# Recognizing the strands and loops of ribosomal protein bL21

A protein surface built from strands and loops poses a double chemical problem. Its nonpolar side chains need a partner of matching shape, while its exposed backbone and polar groups need hydrogen bonds to make up for the water that a partner displaces. The site studied here, on the bacterial large ribosomal subunit protein bL21, presented both demands to a 76-residue minibinder. All complexes were modelled, and all binding outcomes were predicted from them rather than measured.

Target sequence: MYAVFESGGLQFNAEVGTILKIPFLAIKPGETIALEKVLLVKSGENSIVGNPYLASARVEAEVLGEGLAEKVDVYKFKRRTKNRRHNGHRQKYTEIKINKIITPEN

Starting binder: GREAYVIVAKIIQKYYAERGVKLTNLFGDIDNPDFFFNKSTARILVDIAEALIKQGLLDSEEARRALKNLKALLAQ

Backbone model:
């Protein structure tokens, strides 16, 4: 059983127990969130899609924490402070653990 | 194989784009000629396409033919 949901303009496939990095949400670690923009749920051999969202489904997840996506800094090899840092703008992410996939039949 | 995947993916992306949903990261870099899909991603694509067709939300003979070819590939 899995679901495809959208958060922050991106789409993710989720199974119960999956850990995902999604675009940042200002929610404390340990809190539960509901991901209501569900595009698909597959249960057993049956798949159900919405138009475009499946309003009868949601994904419940626990927030584990936050972080920054890091660019690889391969050109800075001498001193930390002398040359212009190759320090691009980094996107914040929220790490979540999928706890439940809620459907009308479950 | 790759051609059927890209055909189905683009038709689904168009379907969702018309409804305000951009599928930007779900099916990989399908415009890259060196792109290789994996079976798990292809399965998700098949699941969406089949559900859309069964629910009467997508009516495309091109999608049906490409989906048949993609399903045959996944059965190997």
């Amino acid at each position: 059983m899995y679901a495809v949901f959208e958060s922050g303009g991106l789409q993710f496939n989720a199974e119960v127990g999956t850990i995902l990095k999604i675009p940042f949400l200002a929610i404390k670690p340990g809190e539960t969130i509901a991901l209501e923009k569900v595009l698909l749920v597959k249960s057993g051999e049956n798949s159900i899609v919405g138009n475009p969202y499946l309003a009868s489904a949601r994904v419940e997840a626990e927030v584990l924490g936050e972080g920054l996506a890091e660019k690889v800094d391969v050109y800075k090899f001498k001193r930390r402070t002398k040359n212009r840092r190759h320090n691009g703008h980094r996107q914040k992410y929220t790490e979540i653990k999928i706890n439940k996939i809620i459907t009308p039949e479950n | 194989g790759r051609e059927a995947y890209v055909i189905v993916a683009k038709i689904i992306q168009k379907y969702y784009a018309e409804r305000g949903v951009k599928l930007t990261n779900l099916f990989g870099d399908i415009d890259n000629p060196d792109f290789f899909f994996n079976k798990s991603t292809a399965r998700i694509l098949v699941d969406i396409a089949e559900a859309l067709i069964k629910q009467g939300l997508l009516d495309s003979e091109e999608a049906r033919r490409a989906l048949k070819n993609l399903k045959a590939l996944l059965a190997q």

In the starting model, the binder's first helix met target L39, N51 and P52, and the following loop ran alongside target L10 and Q11. The second helix lay across target Y2, N13, L40, K42 and the strand from S47 to V49. A script chose the replacements, all in the binder, and each trial was made on and compared with the best design so far, called the baseline.

## The loop beside target Q11 and the helix near target Y2

In trial 1, the T24I and R43E variant was predicted to bind about as strongly as the baseline. Isoleucine added contact with target L10 and kept the backbone hydrogen bond to target Q11, a kind of bond that requires no particular side chain. Binder position 43 only grazed target Y2 with either charge. Neither replacement was kept.

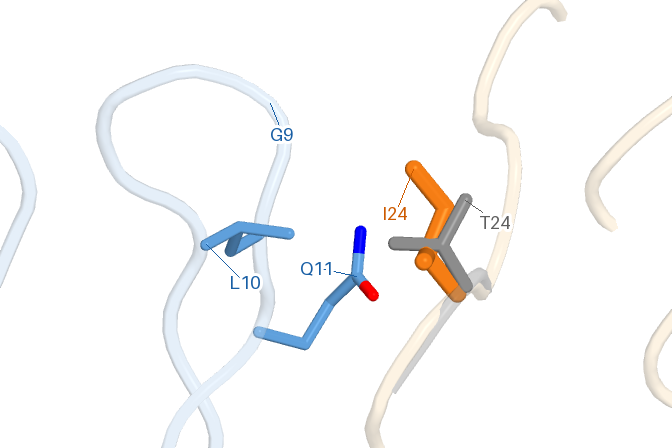
T24I beside target G9, L10 and Q11, with the old side chain in gray, the new one in orange and target residues in blue. Only one of the repeated predictions is pictured each time, with dashes for its possible hydrogen bonds; a bond that most other predictions lack is treated as absent in the text.

In trial 2, T24I with L57I spared predicted affinity, and the baseline stood. Binder I24 again lay against target L10, while position 57 lost its faint contact with target V49, G50 and N51. Elsewhere, binder D47 gained a backbone hydrogen bond to target S47 and binder I48 reached target V49, but binder Y15 lost its bond to target N51.

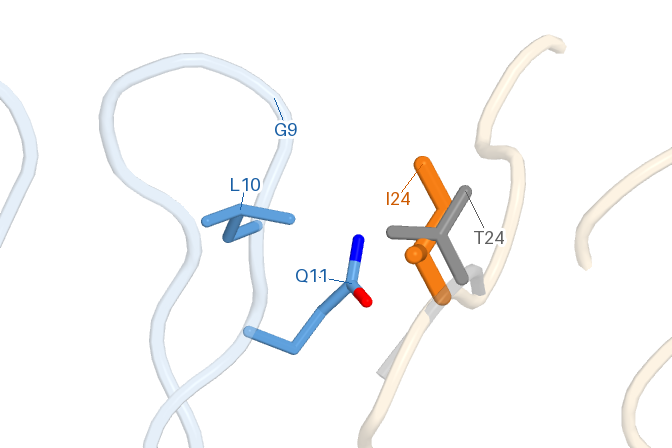
T24I with target G9, L10 and Q11.

According to the model, R43I and I44L in trial 3 likely had little effect on binding. Leucine covered target Y2 and N13 as isoleucine had, suggesting that either aliphatic shape suited this spot. Binder position 43 lost its marginal touch on target Y2, and binder A51 its contact with target I48, without evident cost. The pair was not retained.

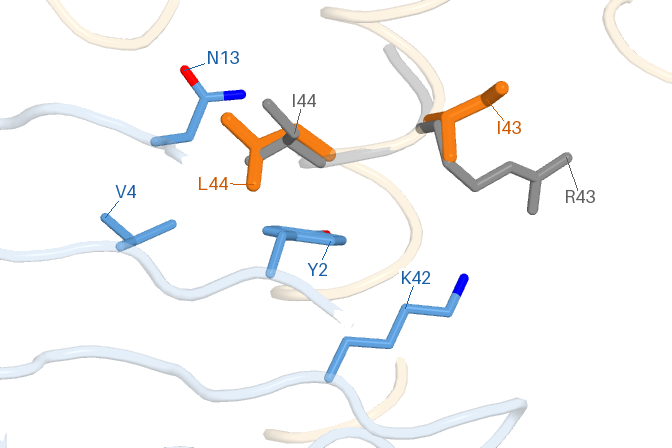
I44L and R43I near target Y2, V4, N13 and K42.

## Polar contacts along the helices

When Y16I and D47E were introduced in trial 4, the prediction was far looser binding. In the baseline, binder Y16 rested on target L39 and P52, while D47 formed a hydrogen bond to target Y2 and a salt bridge with target K42. The rejected variant could not be placed reliably on the target, so its contacts were unknown. Either removing the broad ring or lengthening the acid could have been responsible.

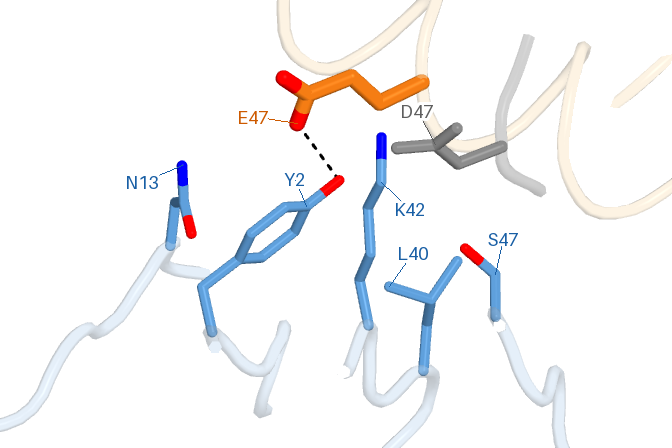
D47E with target Y2, N13, L40, K42 and S47.

Swapping in R19I and Q55F in trial 5 left a weaker predicted binder, which was discarded. Binder R19 had hydrogen-bonded to target N51, and Q55 to the backbone of target V49. Their nonpolar successors still touched those residues but could offer no such bonds, and binder A51 lost contact with target I48. Covering polar groups without satisfying them was a plausible cause.

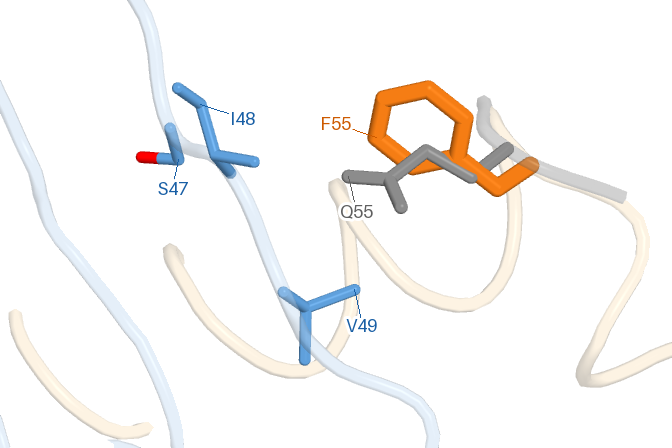
Q55F beside target S47, I48 and V49.

The T24R and K54R variant of trial 6 was expected to bind about as strongly as the baseline, which stayed in place. Binder R24 lay against target L10 and preserved the backbone bond to Q11. Binder K54 had lacked a steady partner, whereas R54 bonded to the backbone of target S47, and binder D47 also gained a backbone bond with that serine. Such bonds may merely have replaced equivalent ones to water.

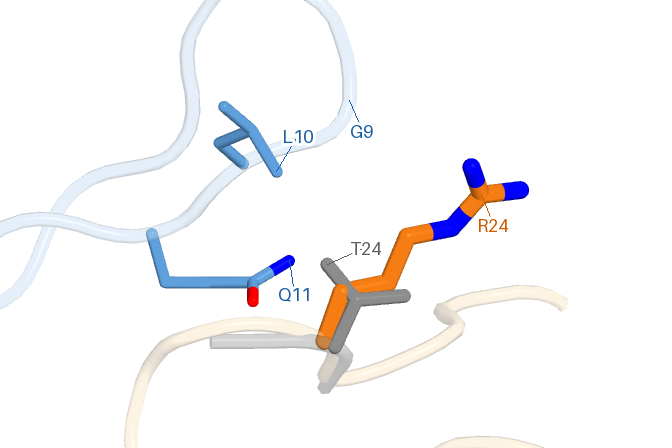
T24R next to target G9, L10 and Q11.

## The nonpolar patch and the strand from target S47 to V49

In trial 7, the Y15F and I48F replacements boosted predicted affinity for the target. Binder I48 had rested on target L40 alone, but phenylalanine spanned target V4, L39, L40 and V49. At binder position 15, removing the hydroxyl ended the hydrogen bond to target N51 and left only a glancing contact. Fuller coverage of the nonpolar patch by F48 seemed the likelier source of the gain, although neither change was tested alone. Both entered the new baseline.

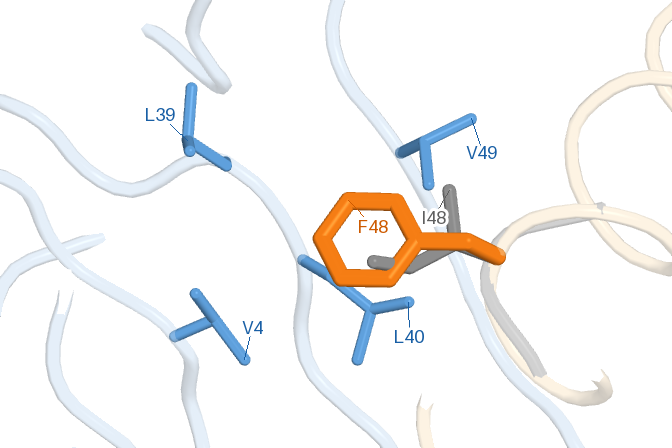
I48F among target V4, L39, L40 and V49.

By the model's account, Y16F and A51H in trial 8 likely diminished binding. Binder F16 kept the contacts with target L39 and P52 and added V49, while H51 formed hydrogen bonds to the backbone of target S47 and V49. However, binder Q55 lost its own bond to V49, and binder L57 came away from target N51. The histidine may have disturbed a close fit that alanine allowed, despite the added contacts. Neither change was kept.

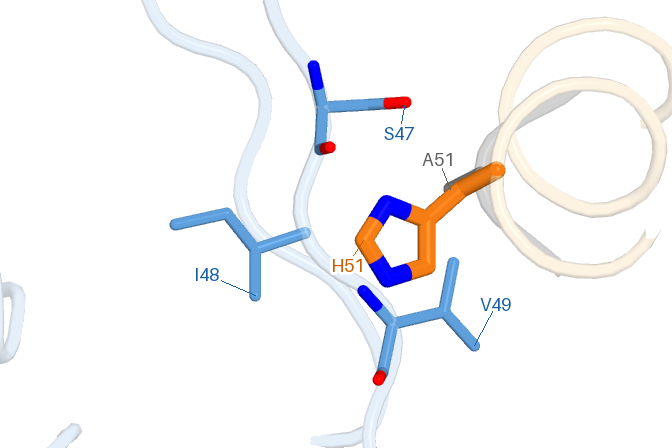
A51H against target S47, I48 and V49.

Introducing I44N and Q55N in trial 9 gave looser computed binding, and the baseline held. Binder N44 exchanged nonpolar contact with target Y2 and N13 for hydrogen bonds to them. Binder N55, one methylene shorter than glutamine, no longer bonded to the backbone of target V49, and binder A51 lost contact with target I48. Reduced nonpolar burial and insufficient reach were both reasonable explanations.

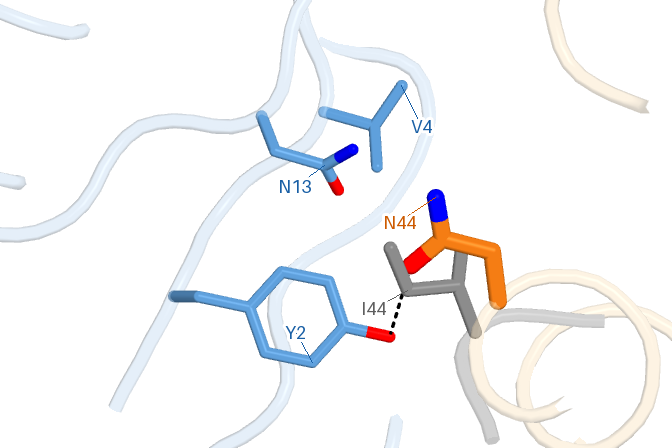
I44N near target Y2, V4 and N13.

Swapping in R19N and F48M in trial 10 made the design a weaker binder in the model. Methionine touched only target L40, giving up the ring's contacts with V4, L39 and V49. Binder N19 stayed against target P52 but lacked arginine's bond to N51. The result agreed with a preference for a broad ring at binder position 48, though the lost bond could also have contributed. The pair was dropped.

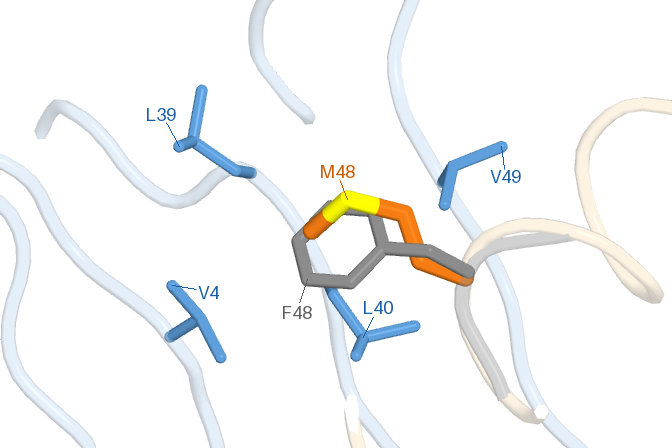
F48M among target V4, L39, L40 and V49.

The L23N and A51E variant of trial 11 was predicted to bind less strongly and was set aside. Both new side chains kept the old neighbours, target Q11 for N23 and target S47 to V49 for E51. Yet the backbone bond from binder T24 to target Q11 disappeared, as did the bond from binder Q55 to target V49. A carboxylate is costly to strip of water, and it may have been poorly accommodated against this largely nonpolar stretch.

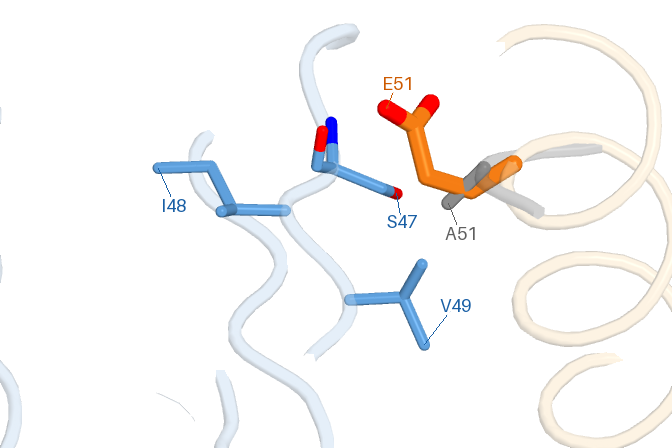
A51E beside target S47, I48 and V49.

In trial 12, F15E and A51G compromised modelled affinity, leaving the baseline unchanged. Binder E15 had no steady contact where phenylalanine had made only a faint one. Glycine scarcely reached the strand that alanine had covered, binder F48 lost target V49, and binder T24 lost its backbone bond to target Q11. Removing alanine's methyl group may have left a gap and loosened the helix, although the new charge at position 15 could not be excluded as a cause.

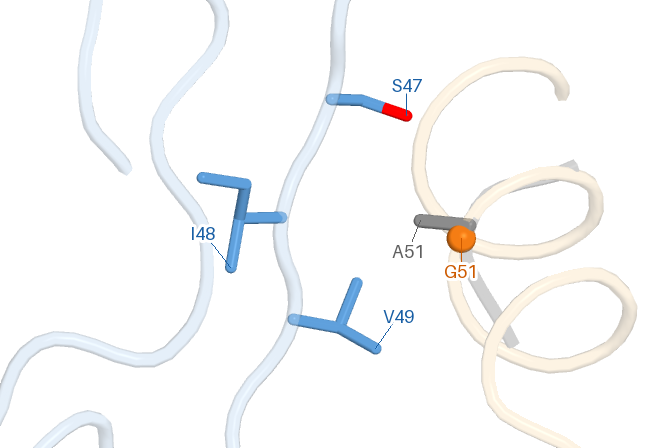
A51G with target S47, I48 and V49.

## The rim and the binder's outer surface

The model indicated that F15H and R43I in trial 13 likely had no appreciable effect on binding. Before and after, binder position 15 only brushed target N51, and position 43 only brushed target Y2. The backbone bond between binder T24 and target Q11 vanished here too, suggesting that its loss alone did not explain the preceding two results. The replacements were not carried forward.

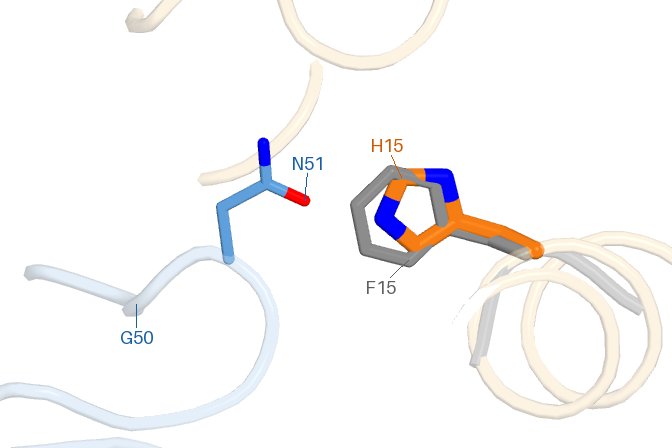
F15H near target G50 and N51.

With R2P and N69D introduced in trial 14, the prediction was tighter binding. Neither position, one in the binder's first helix and the other in its third, made steady contact with the target before or after, so direct contacts did not explain the gain. Proline is often well accommodated at the start of a helix, and both changes made the binder's net charge more negative, but any effect on folding or electrostatics remained conjecture. Both joined the baseline.

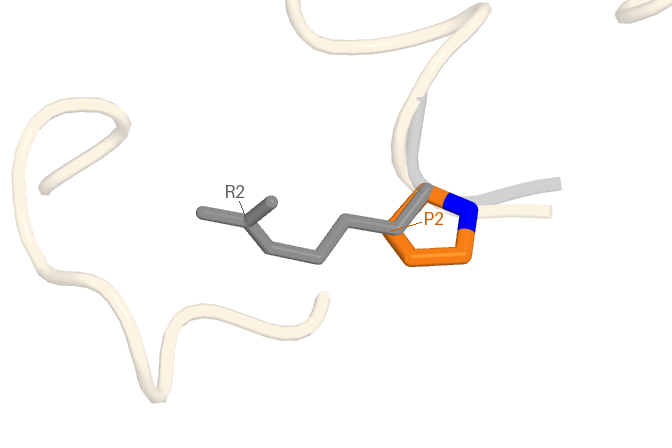
R2P, with no target residue close enough to be drawn.

Swapping in K10R and N32S in trial 15 left a binder predicted to be about equally good. Both replacements were conservative, and neither site engaged the target in either form. A baseline hydrogen bond from binder T24 to the backbone of target G9 was lost without apparent penalty. The baseline stood.

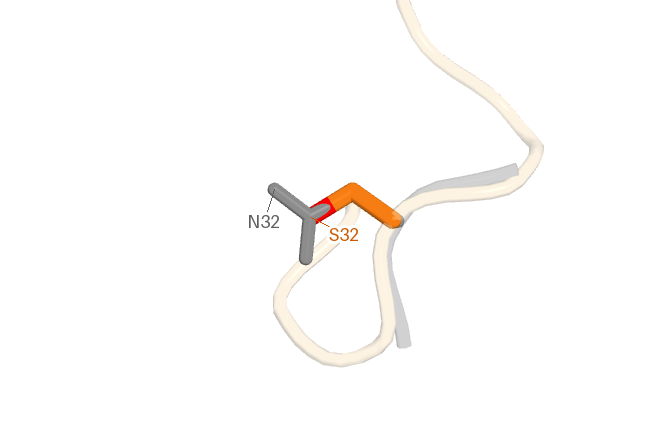
N32S, with no target residue within drawing range.

## The loop edge and the second helix near target S47

The K22S and K54R variant of trial 16 probably bound as strongly as the baseline, according to the prediction, and was not adopted. Binder position 22 held target Q11 through its backbone, which serine could do as well as lysine. Binder R54 and D47 again gained bonds with target S47, while binder T24 lost those with target G9 and Q11. These shifts may have cancelled, or each may have mattered little.

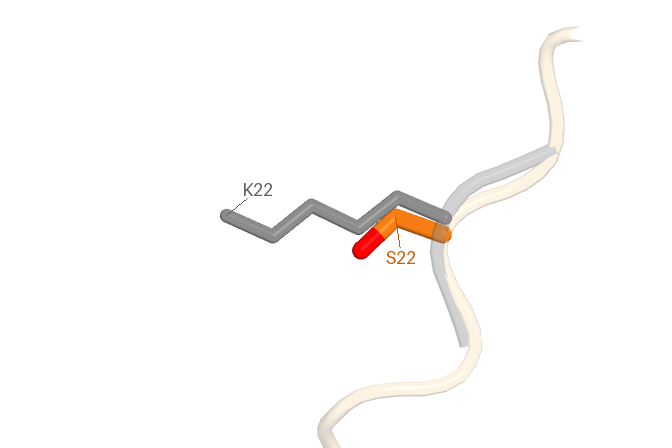
K22S, with no target residue near enough to be shown.

In trial 17, A49G and K54R spared computed affinity, and the baseline remained. Binder position 49 had no steady target contact, which may explain why glycine was tolerated there. Binder R54 lay against target N46, which lysine had only skimmed. As in the previous trial, bonds to target S47 appeared while those of binder T24 disappeared.

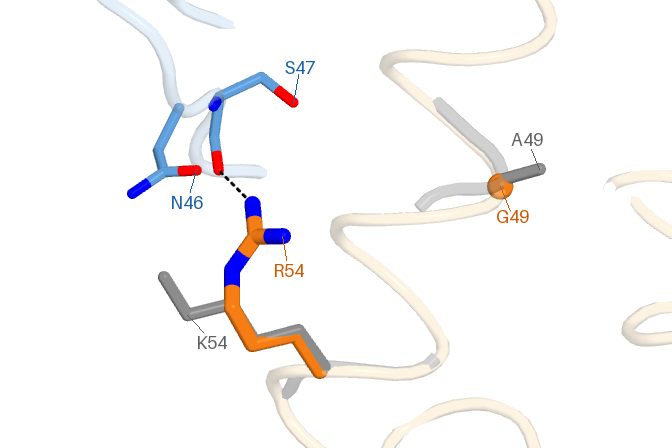
K54R and A49G with target N46 and S47.

From what the model said, T24I and R43K in trial 18 likely left binding unaffected. Isoleucine traded threonine's hydrogen bond to the backbone of target G9 for contact with L10, keeping the backbone bond to Q11. Lysine, like arginine, hardly reached target Y2. Both binder positions again appeared permissive, and neither change was kept.

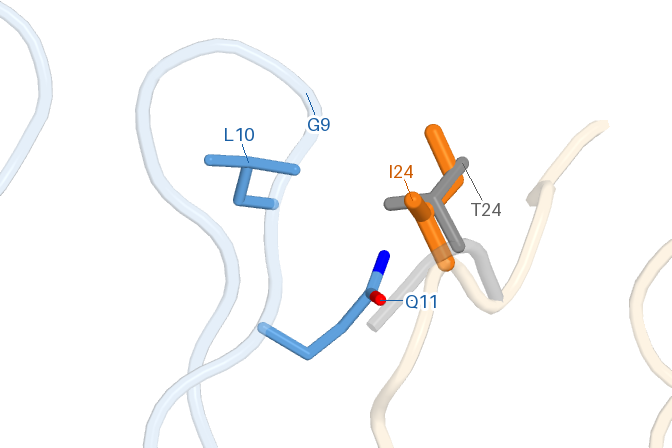
T24I alongside target G9, L10 and Q11.

When D47E and A51I were introduced in trial 19, far looser binding was predicted, and the pair was rejected. Glutamate preserved the salt bridge with target K42 but hydrogen-bonded to target S47 instead of Y2. Isoleucine, though larger than alanine, lost contact with target I48. Binder Q55 also lost its bond to target V49, and a new bond from binder Y16 to the backbone of target G50 did not compensate. The longer acid and the branched side chain may each have impaired the seating of the helix.

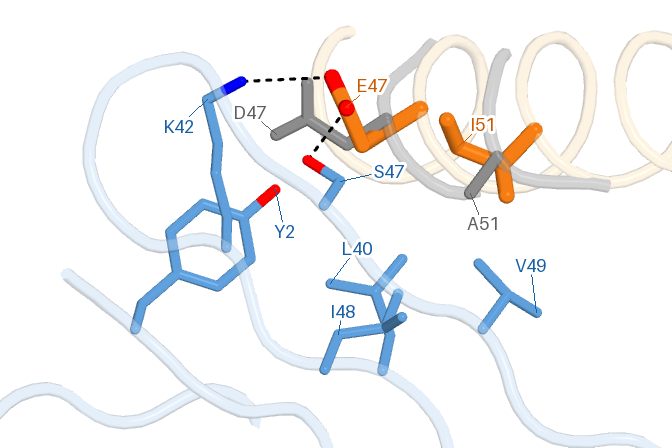
D47E and A51I with target Y2, L40, K42, S47, I48 and V49.

## The interface as a whole

The best design was the baseline established in trial 14, carrying R2P, Y15F, I48F and N69D. It was predicted to bind far better than the starting design, and its interface was modelled with confidence.

Final binder: GPEAYVIVAKIIQKFYAERGVKLTNLFGDIDNPDFFFNKSTARILVDFAEALIKQGLLDSEEARRALKDLKALLAQ

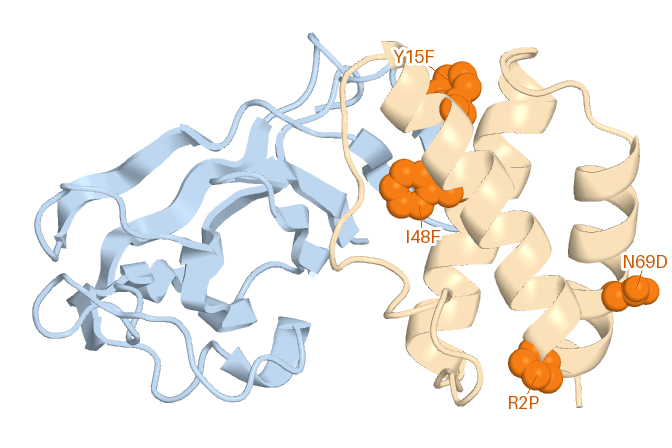
The final complex, with the target in pale blue, the binder in pale orange and the side chains that differ from the start as orange spheres.

The predictions favored a second helix fitted closely to the target's strands, although paired replacements made each positional preference an inference. That helix carried an aromatic ring at position 48 over target V4, L39, L40 and V49, and alanine at 51 against target S47 to V49. It also had isoleucine or leucine at 44 over target Y2 and N13, aspartate at 47 linking target Y2 and K42, and glutamine at 55 reaching the backbone of target V49.

On the first helix, the favored designs kept tyrosine at 16 against target L39 and P52, and arginine at 19 bonded to target N51. Binder loop positions 22 and 24 met target Q11 through backbone bonds and accepted other side chains, as did the peripheral positions 43 and 54. Binder P2 and D69 were favored together for reasons the contacts did not reveal.

The changes to avoid, on these predictions, were enlarging or removing the methyl group at binder position 51, lengthening the acid at 47, giving up the ring at 48, making 44 polar, and putting shorter or nonpolar side chains at 19 and 55. Extra hydrogen bonds did not reliably help. The models favored broad coverage of the nonpolar patch, with the surrounding polar groups met by side chains of matching length.